# Side-chain swaps in a minibinder against ribosomal protein uS7

The target was small ribosomal subunit protein uS7 from Candidatus Carsonella.

Target sequence: MSRKKRYFKTVILNDPKFGSYIIAKFISYIMNNGKKNLAQKIFYYSISIISIRLNKNPFILIKKILYNVQPDFEIKKKKIGGSVYKIPIKINLKRSLMFSMKWIVKNSKLRNENGYKNKLVGELIDSYYNNSLSTKQKDELNKIIDQNKAYSNFKI

Starting minibinder sequence: GVEELKVQILMVQFMMENKILEVRARMQDVREHAGEMGEGEAERRLEALRQEIRRIRRDANAELAPLRARLRAAEAAEAAQ

Backbone model:
């Protein structure tokens, strides 16, 4: 049985279509107003800087960063008999990576560095070390999921 | 400076690698659907894609050559100080 980390590594390294999809999606979430060239420059600058600073292959770094930030579950609200329940739902890899990338891009904007590219560098480095706004956001979601796991045990 | 040139070189390299990854994704699609194509069509498409990878590498190397020369010069100037 493949573990989630082993599956993620195997798919990205050995499947060019999925690897290309990940990079294209990350760039698309950075992009504003259809300015793809600017988004590409921001992305490649950011990953080149972290590659130099961490002395590692940037695609290996991106894989680890996305793994560190991605959630395993999401919450869906269901109304049953007048009561609202928060039901943990396991999410697939594509949706999990979507959360990861969107959180990184959005949380980068909250940082204090000068210029968005430098904000993205900071968020990426901190996410690599599991100490970013994005990894904290994942951790908070996991707490909510754990709280509602107990409620799921009383379901019919 | 030296750091800026290193960043520029890496940006060109990583963009080249992503372009190649995109072409390899298309090659994978051709291989997966080869049975649905006419005789010899899959191989013709794969050869065209291999040629595209060669062009991508050639274009990137042409861009990298002057950057690498400038980096060597900048590093030599720092060492002489």
């Amino acid at each position: 049985m493949s573990r989630k980390k082993r599956y993620f590594k195997t798919v990205i390294l050995n499947d060019p279509k999925f690897g290309s999809y990940i990079i294209a999606k990350f760039i698309s979430y950075i992009m504003n107003n259809g300015k793809k060239n600017l988004a590409q420059k921001i992305f490649y600058y950011s990953i080149s800087i972290i590659s130099i600073r961490l002395n590692k292959n940037p695609f290996i770094l991106i894989k680890k960063i996305l793994y560190n930030v991605q959630p395993d579950f999401e919450i869906k609200k269901k109304k049953i008999g007048g009561s609202v329940y928060k039901i943990p739902i396991k999410i697939n890899l594509k949706r999990s990576l979507m959360f990861s990338m969107k959180w990184i891009v959005k949380n980068s904007k909250l940082r204090n560095e000068n210029g968005y590219k430098n904000k993205l560098v900071g968020e990426l480095i901190d996410s690599y070390y599991n100490n970013s706004l994005s990894t904290k956001q994942k951790d908070e979601l996991n707490k909510i999921i754990d709280q509602n796991k107990a409620y799921s045990n009383f379901k019919i | 400076g030296v750091e800026e040139l290193k960043v520029q070189i890496l940006m060109v390299q990583f963009m080249m690698e992503n372009k190649i990854l995109e072409v390899r994704a298309r090659m994978q699609d051709v291989r997966e659907h080869a049975g649905e194509m006419g005789e010899g069509e899959a191989e013709r498409r794969l050869e065209a894609l291999r040629q595209e990878i060669r062009r991508i590498r050639r274009d990137a190397n042409a861009e990298l050559a002057p950057l690498r020369a400038r980096l060597r010069a900048a590093e030599a100037a720092e060492a002489a100080q």

All structures and outcomes were computed rather than measured, with each change in binding reflecting how a structure prediction model rated the variant's interface.

## 1. Candidate R24W

The swap R24W, in the binder's first helix, was predicted to be deleterious. Tryptophan lay against target P16 just as arginine had, while binder Q28 lost its hydrogen bond to target D15. The large ring thus found no new partner, although the contacts did not establish why it fared worse. The starting sequence remained the best design so far.

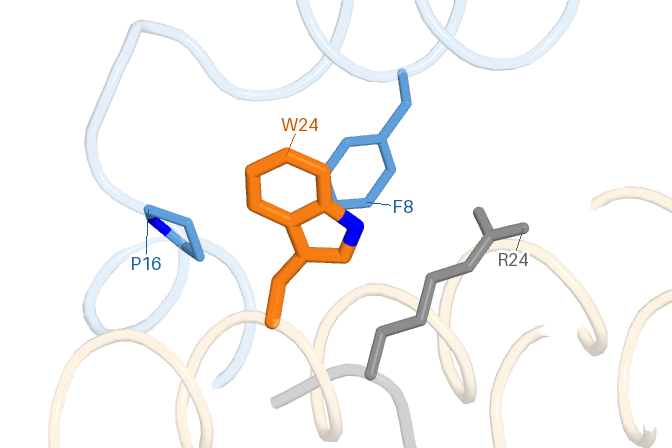
The R24W swap near target F8 and P16, with the old side chain in gray, the new one in orange and target residues in blue. Only one of the repeated predictions is pictured each time, with dashes for its possible hydrogen bonds; the text counts only contacts that most of the models share.

## 2. Candidate A25R

With A25R, the modelled interface deteriorated sharply. The binder's alanine had rested against target P16 and K17, whereas the arginine variant could not be placed reliably. A long, positively charged side chain may have fitted poorly where a methyl group had sat beside a lysine.

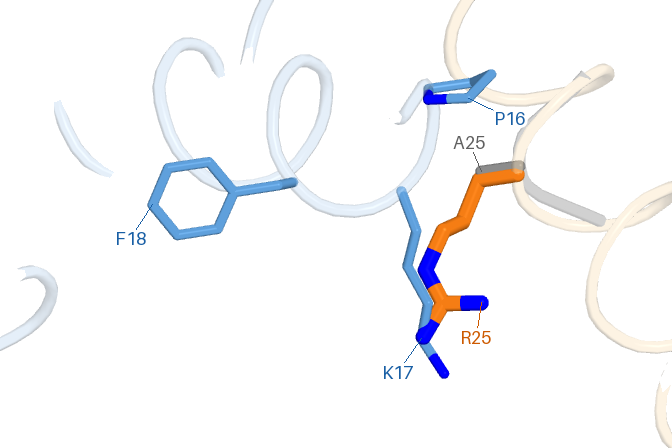
A25R overlaid on the earlier design's pose, with target P16, K17 and F18.

## 3. Candidate D29L

D29L was predicted to be neutral and was not kept. Leucine still touched target K17 but could not form the aspartate's salt bridge, and the hydrogen bond from binder Q28 to target D15 also disappeared. These polar links therefore seemed dispensable in this setting.

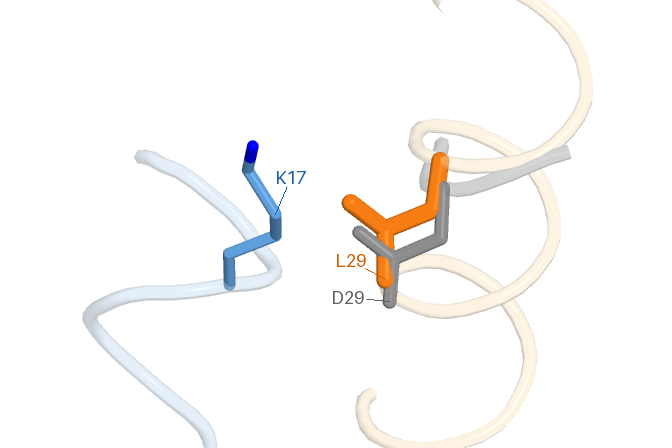
The D29L swap beside target K17.

## 4. Candidate A25L

The swap A25L was predicted to be strongly deleterious. Alanine's contacts with target P16 and K17 gave way to an uncertain binding arrangement. Because uncharged leucine fared badly too, limited room was a likelier explanation for both swaps at this position than charge alone.

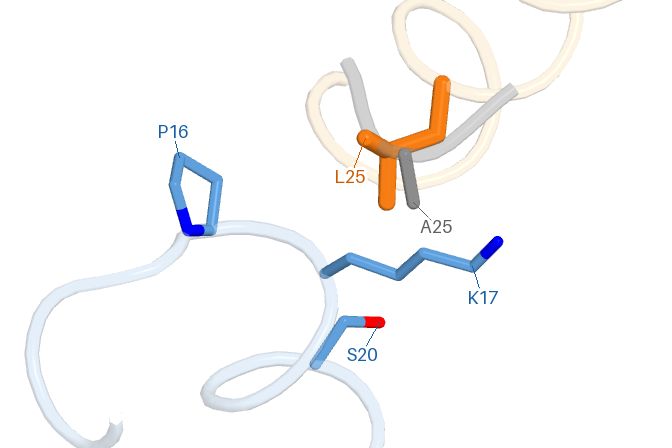
A25L shown with target P16, K17 and S20.

## 5. Candidate V7Y

The modelled interface deteriorated with V7Y. The binder's valine had packed against target Y45, and no dependable pose emerged for the tyrosine variant. A compact, branched side chain may have suited that surface better than a projecting aromatic ring.

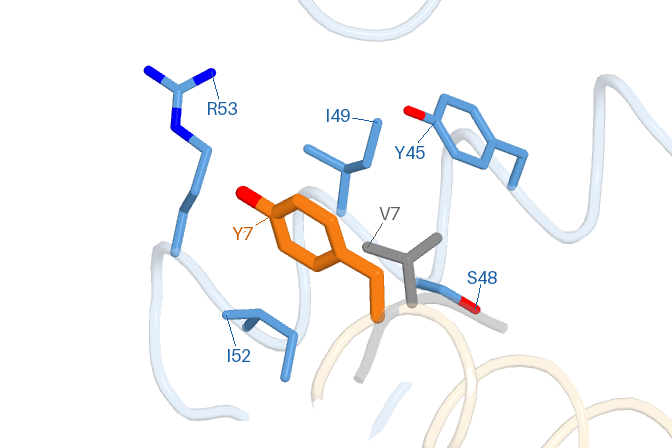
V7Y among target Y45, S48, I49, I52 and R53.

## 6. Candidate K6F

K6F caused a large deterioration of the modelled interface. The binder's lysine had made no consistent contact with the target, yet phenylalanine left the complex poorly defined. The contacts did not explain this result.

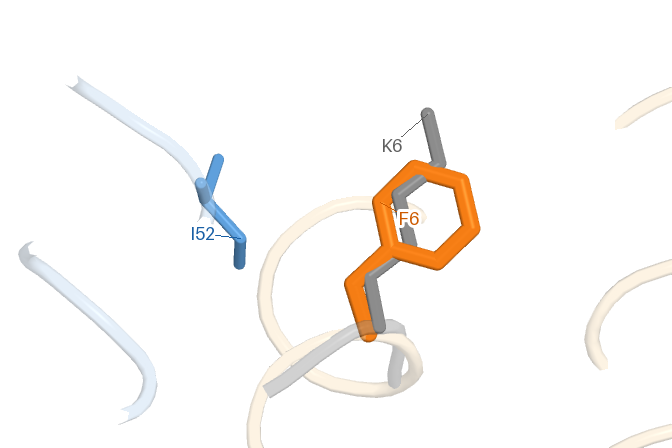
K6F superimposed on the earlier design's pose, near target I52.

## 7. Candidate N18L

For N18L, the predicted effect was severely deleterious. The binder's asparagine had touched target I23 and Y44 and formed a hydrogen bond to the latter; with leucine, the binder's placement became uncertain. Leucine is similar in size but has no polar side-chain atoms, which suggested that the hydrogen bond mattered.

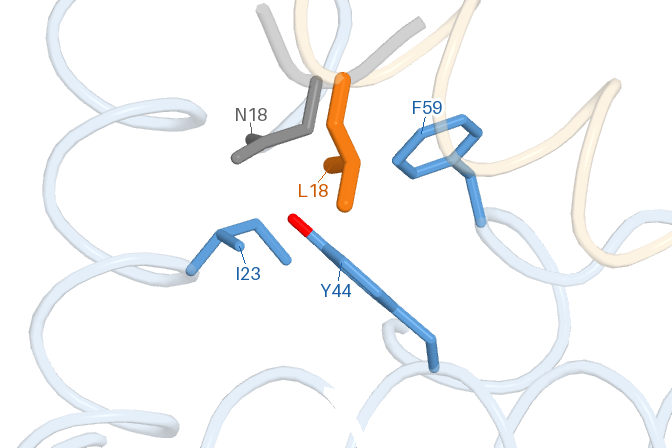
N18L with target I23, Y44 and F59.

## 8. Candidate V7F

V7F was predicted to be highly deleterious. Valine's fit against target Y45 was replaced by no arrangement that could be trusted. Both aromatic swaps at binder position 7 had now fared poorly, pointing to the ring's bulk or shape, rather than tyrosine's hydroxyl, as the probable difficulty.

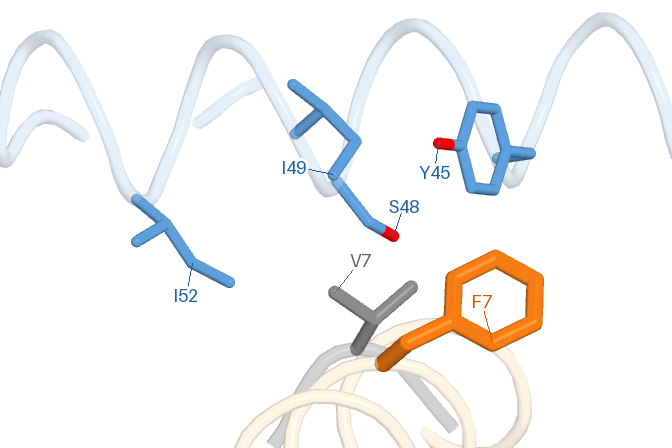
V7F laid onto the earlier design's pose, with target Y45, S48, I49 and I52.

## 9. Candidate F14H

On swapping in F14H, the modelled interface deteriorated markedly. The binder's phenylalanine had nestled among target Y44, I47, S48, S51 and P58, whereas the histidine variant had no well-defined pose. A smaller, more polar ring was probably a poor substitute in this substantially hydrophobic patch.

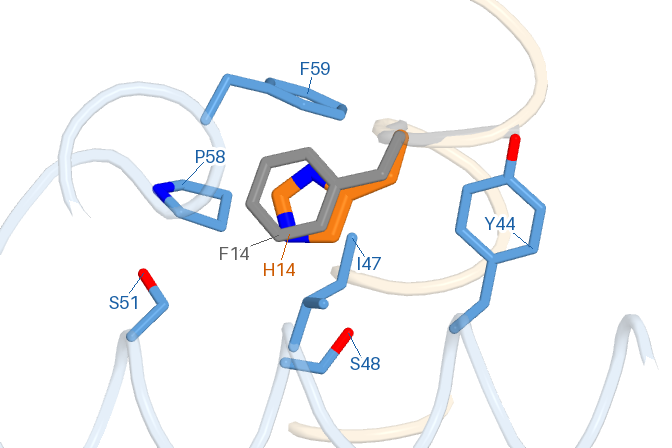
F14H surrounded by target Y44, I47, S48, S51, P58 and F59.

## 10. Candidate L21G

The prediction for L21G was deleterious. The binder's leucine had covered target P16, G19 and S20, and without it the docking was uncertain. Glycine removes the packing side chain and also tends to destabilize helices, so either effect could have contributed.

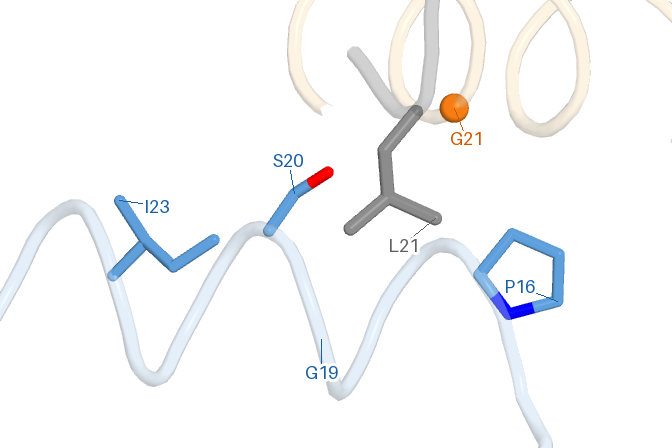
L21G opposite target P16, G19, S20 and I23.

## 11. Candidate L21Y

L21Y made the modelled interface deteriorate greatly. No credible pose showed tyrosine taking over leucine's contacts with target P16, G19 and S20. Together with the glycine result, this suggested a site suited to a medium-sized aliphatic side chain.

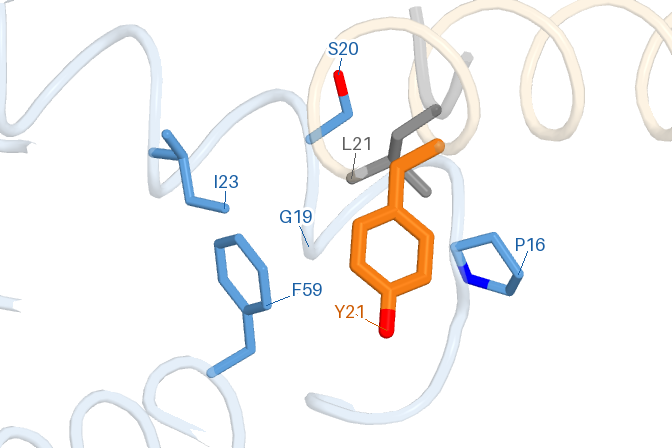
L21Y with target P16, G19, S20, I23 and F59.

## 12. Candidate E22L

The swap E22L was predicted to be deleterious. The binder's glutamate had only grazed target S20, and the leucine variant could not be positioned with confidence. So marginal a contact offered little explanation for the loss.

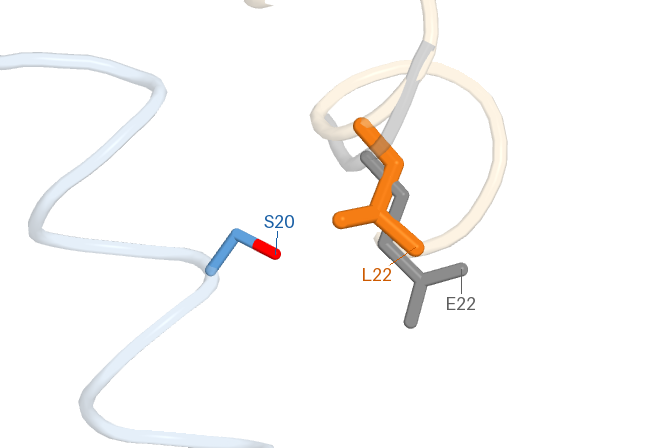
The E22L swap near target S20.

## 13. Candidate Q28Y

Q28Y left the modelled interface essentially unchanged and was not adopted. The binder's glutamine had donated or accepted a hydrogen bond at target D15, whereas tyrosine leaned against target K17. The position appeared able to exchange a polar contact for packing at little cost.

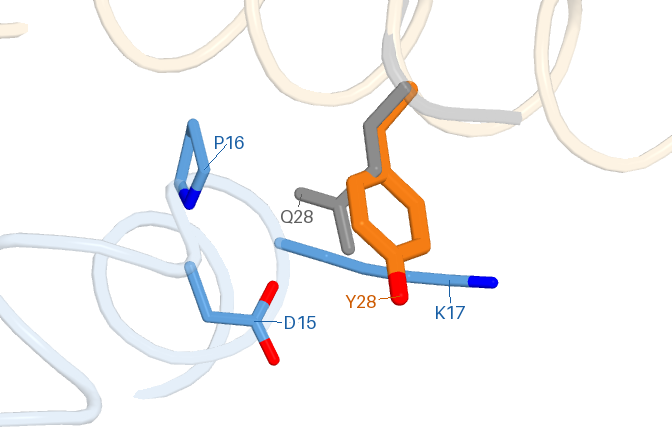
Q28Y beside target D15, P16 and K17.

## 14. Candidate A25Y

With A25Y, the modelled interface deteriorated. Tyrosine retained alanine's contact with target K17 but not with P16. Packing was also lost between binder N18 and target Y44, binder L21 and target S20, and binder R24 and target P16, as though the ring had nudged the helix away. Tyrosine cost less than arginine or leucine, so the penalty did not simply follow size, but every enlargement tried was unfavorable. The starting sequence was still the best design so far.

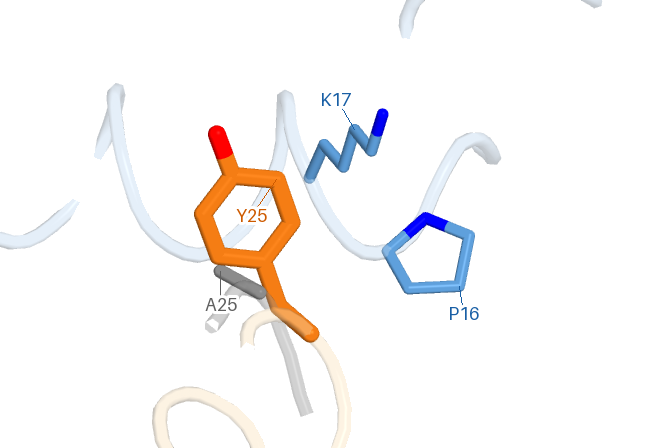
A25Y next to target P16 and K17.

## 15. Candidate L10M

The swap L10M was predicted to be beneficial. The binder's leucine had touched target S48 and I52; methionine kept these partners and also reached S51 and P58. Elsewhere, binder E3 gained a salt bridge with target R53, and binder F14 gained contact with target I62. Methionine's flexible, unbranched chain probably followed this surface more closely while remaining hydrophobic. This candidate became the best design so far.

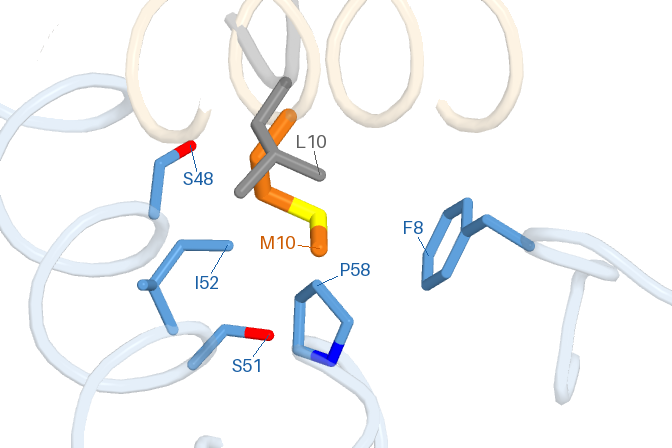
L10M among target F8, S48, S51, I52 and P58.

## 16. Candidate N18S

When N18S was added to the L10M design, the modelled interface improved. Serine gave up asparagine's contact with target I23 but preserved both the packing and the hydrogen bond with target Y44. Read alongside N18L, this suggested that the site favored a polar group, and that a shorter side chain might supply it with less crowding. The best design so far now carried L10M and N18S.

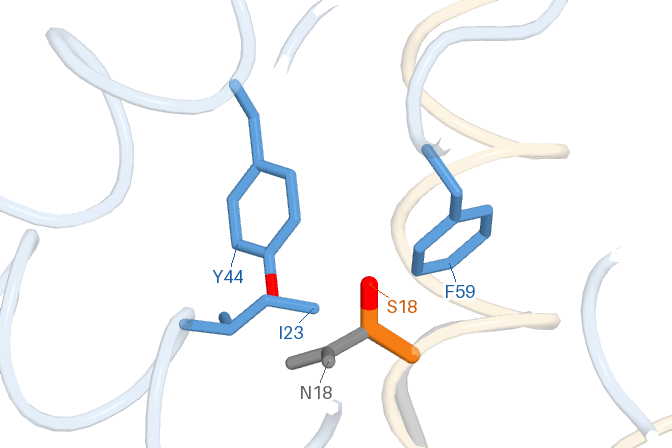
N18S with target I23, Y44 and F59.

## 17. Candidate E17Q

E17Q was neutral in the prediction and was not carried forward. In the best design so far, the binder's glutamate lay against target F8 and F59, while glutamine touched only F59. Neither the negative charge nor the contact with target F8 appeared essential.

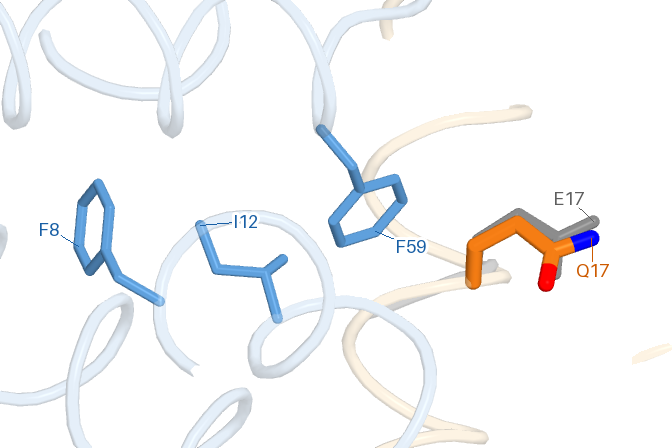
E17Q near target F8, I12 and F59.

## 18. Candidate M15N

The modelled interface deteriorated steeply with M15N. Asparagine still met target Y44, as methionine had, but binder K6 lost contact with target I52, and binder M10 with target S51 and I52. A short polar side chain may have supported the helix less well against the target's tyrosine, loosening the packing farther along.

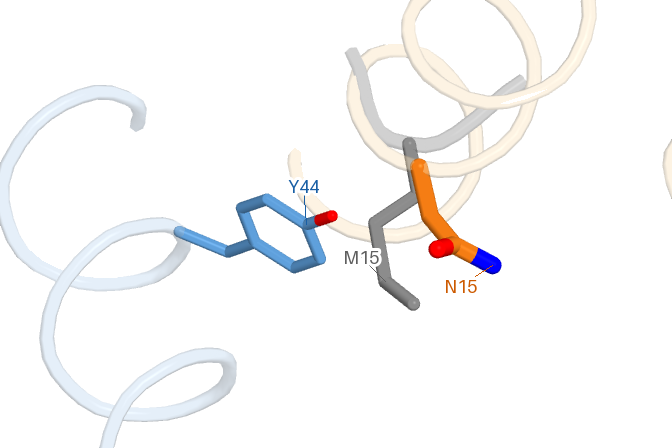
The M15N swap beside target Y44.

## 19. Candidate Q28M

Q28M was predicted to make no appreciable difference and was set aside. In the best design so far, the binder's glutamine rested on target K17; methionine kept that contact and added target P16. As with Q28Y, new packing at this position brought no evident advantage.

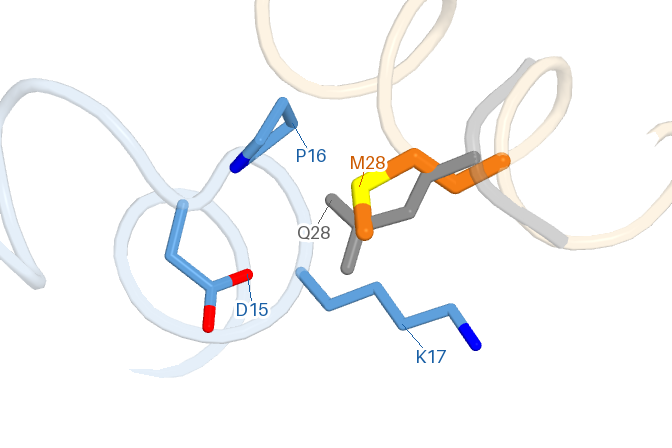
Q28M with target D15, P16 and K17.

## The resulting design and the target's preferences

The best design overall combined L10M and N18S. Its modelled interface was far better than that of the starting design and was predicted with confidence.

Final sequence: GVEELKVQIMMVQFMMESKILEVRARMQDVREHAGEMGEGEAERRLEALRQEIRRIRRDANAELAPLRARLRAAEAAEAAQ

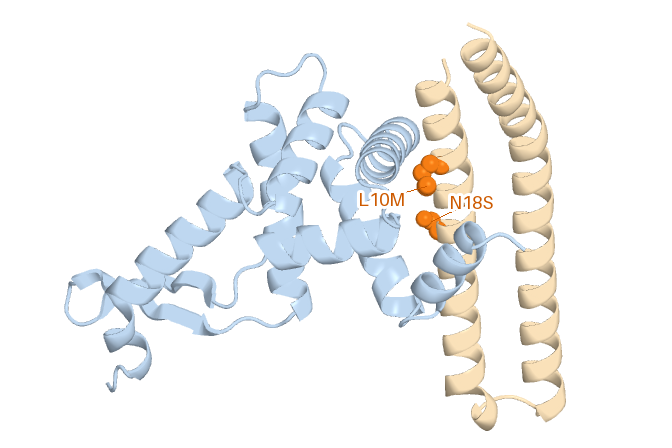
The whole final complex, with the target in pale blue, the binder in pale orange and the side chains changed by L10M and N18S as orange spheres.

The predictions favored a binder whose first helix presented a closely fitted hydrophobic face to uS7. Its core comprised a compact valine at binder position 7 against target Y45 and I49, a flexible methionine at 10 across target S48, S51, I52 and P58, and a phenylalanine at 14 among target F43, Y44, I47, P58, F59 and I62. Target Y44 was best served by methionine at binder position 15 and a small, hydrogen-bonding serine at 18. Binder M11 also touched target Y44 and Y45 and made a backbone hydrogen bond to target S48, but was never varied. Near target P16, the preferred binder residues were leucine at 21, arginine at 24 and alanine at 25.

Binder positions 17, 28 and 29 tolerated the swaps tried without predicted gain. The predictions argued against aromatic rings at binder positions 6, 7, 21 and 24, larger side chains at 25, glycine at 21, polar replacements at 14 and 15, and leucine at 18 or 22. Overall, they favored side chains matched in shape and polarity to each site over added hydrophobic bulk.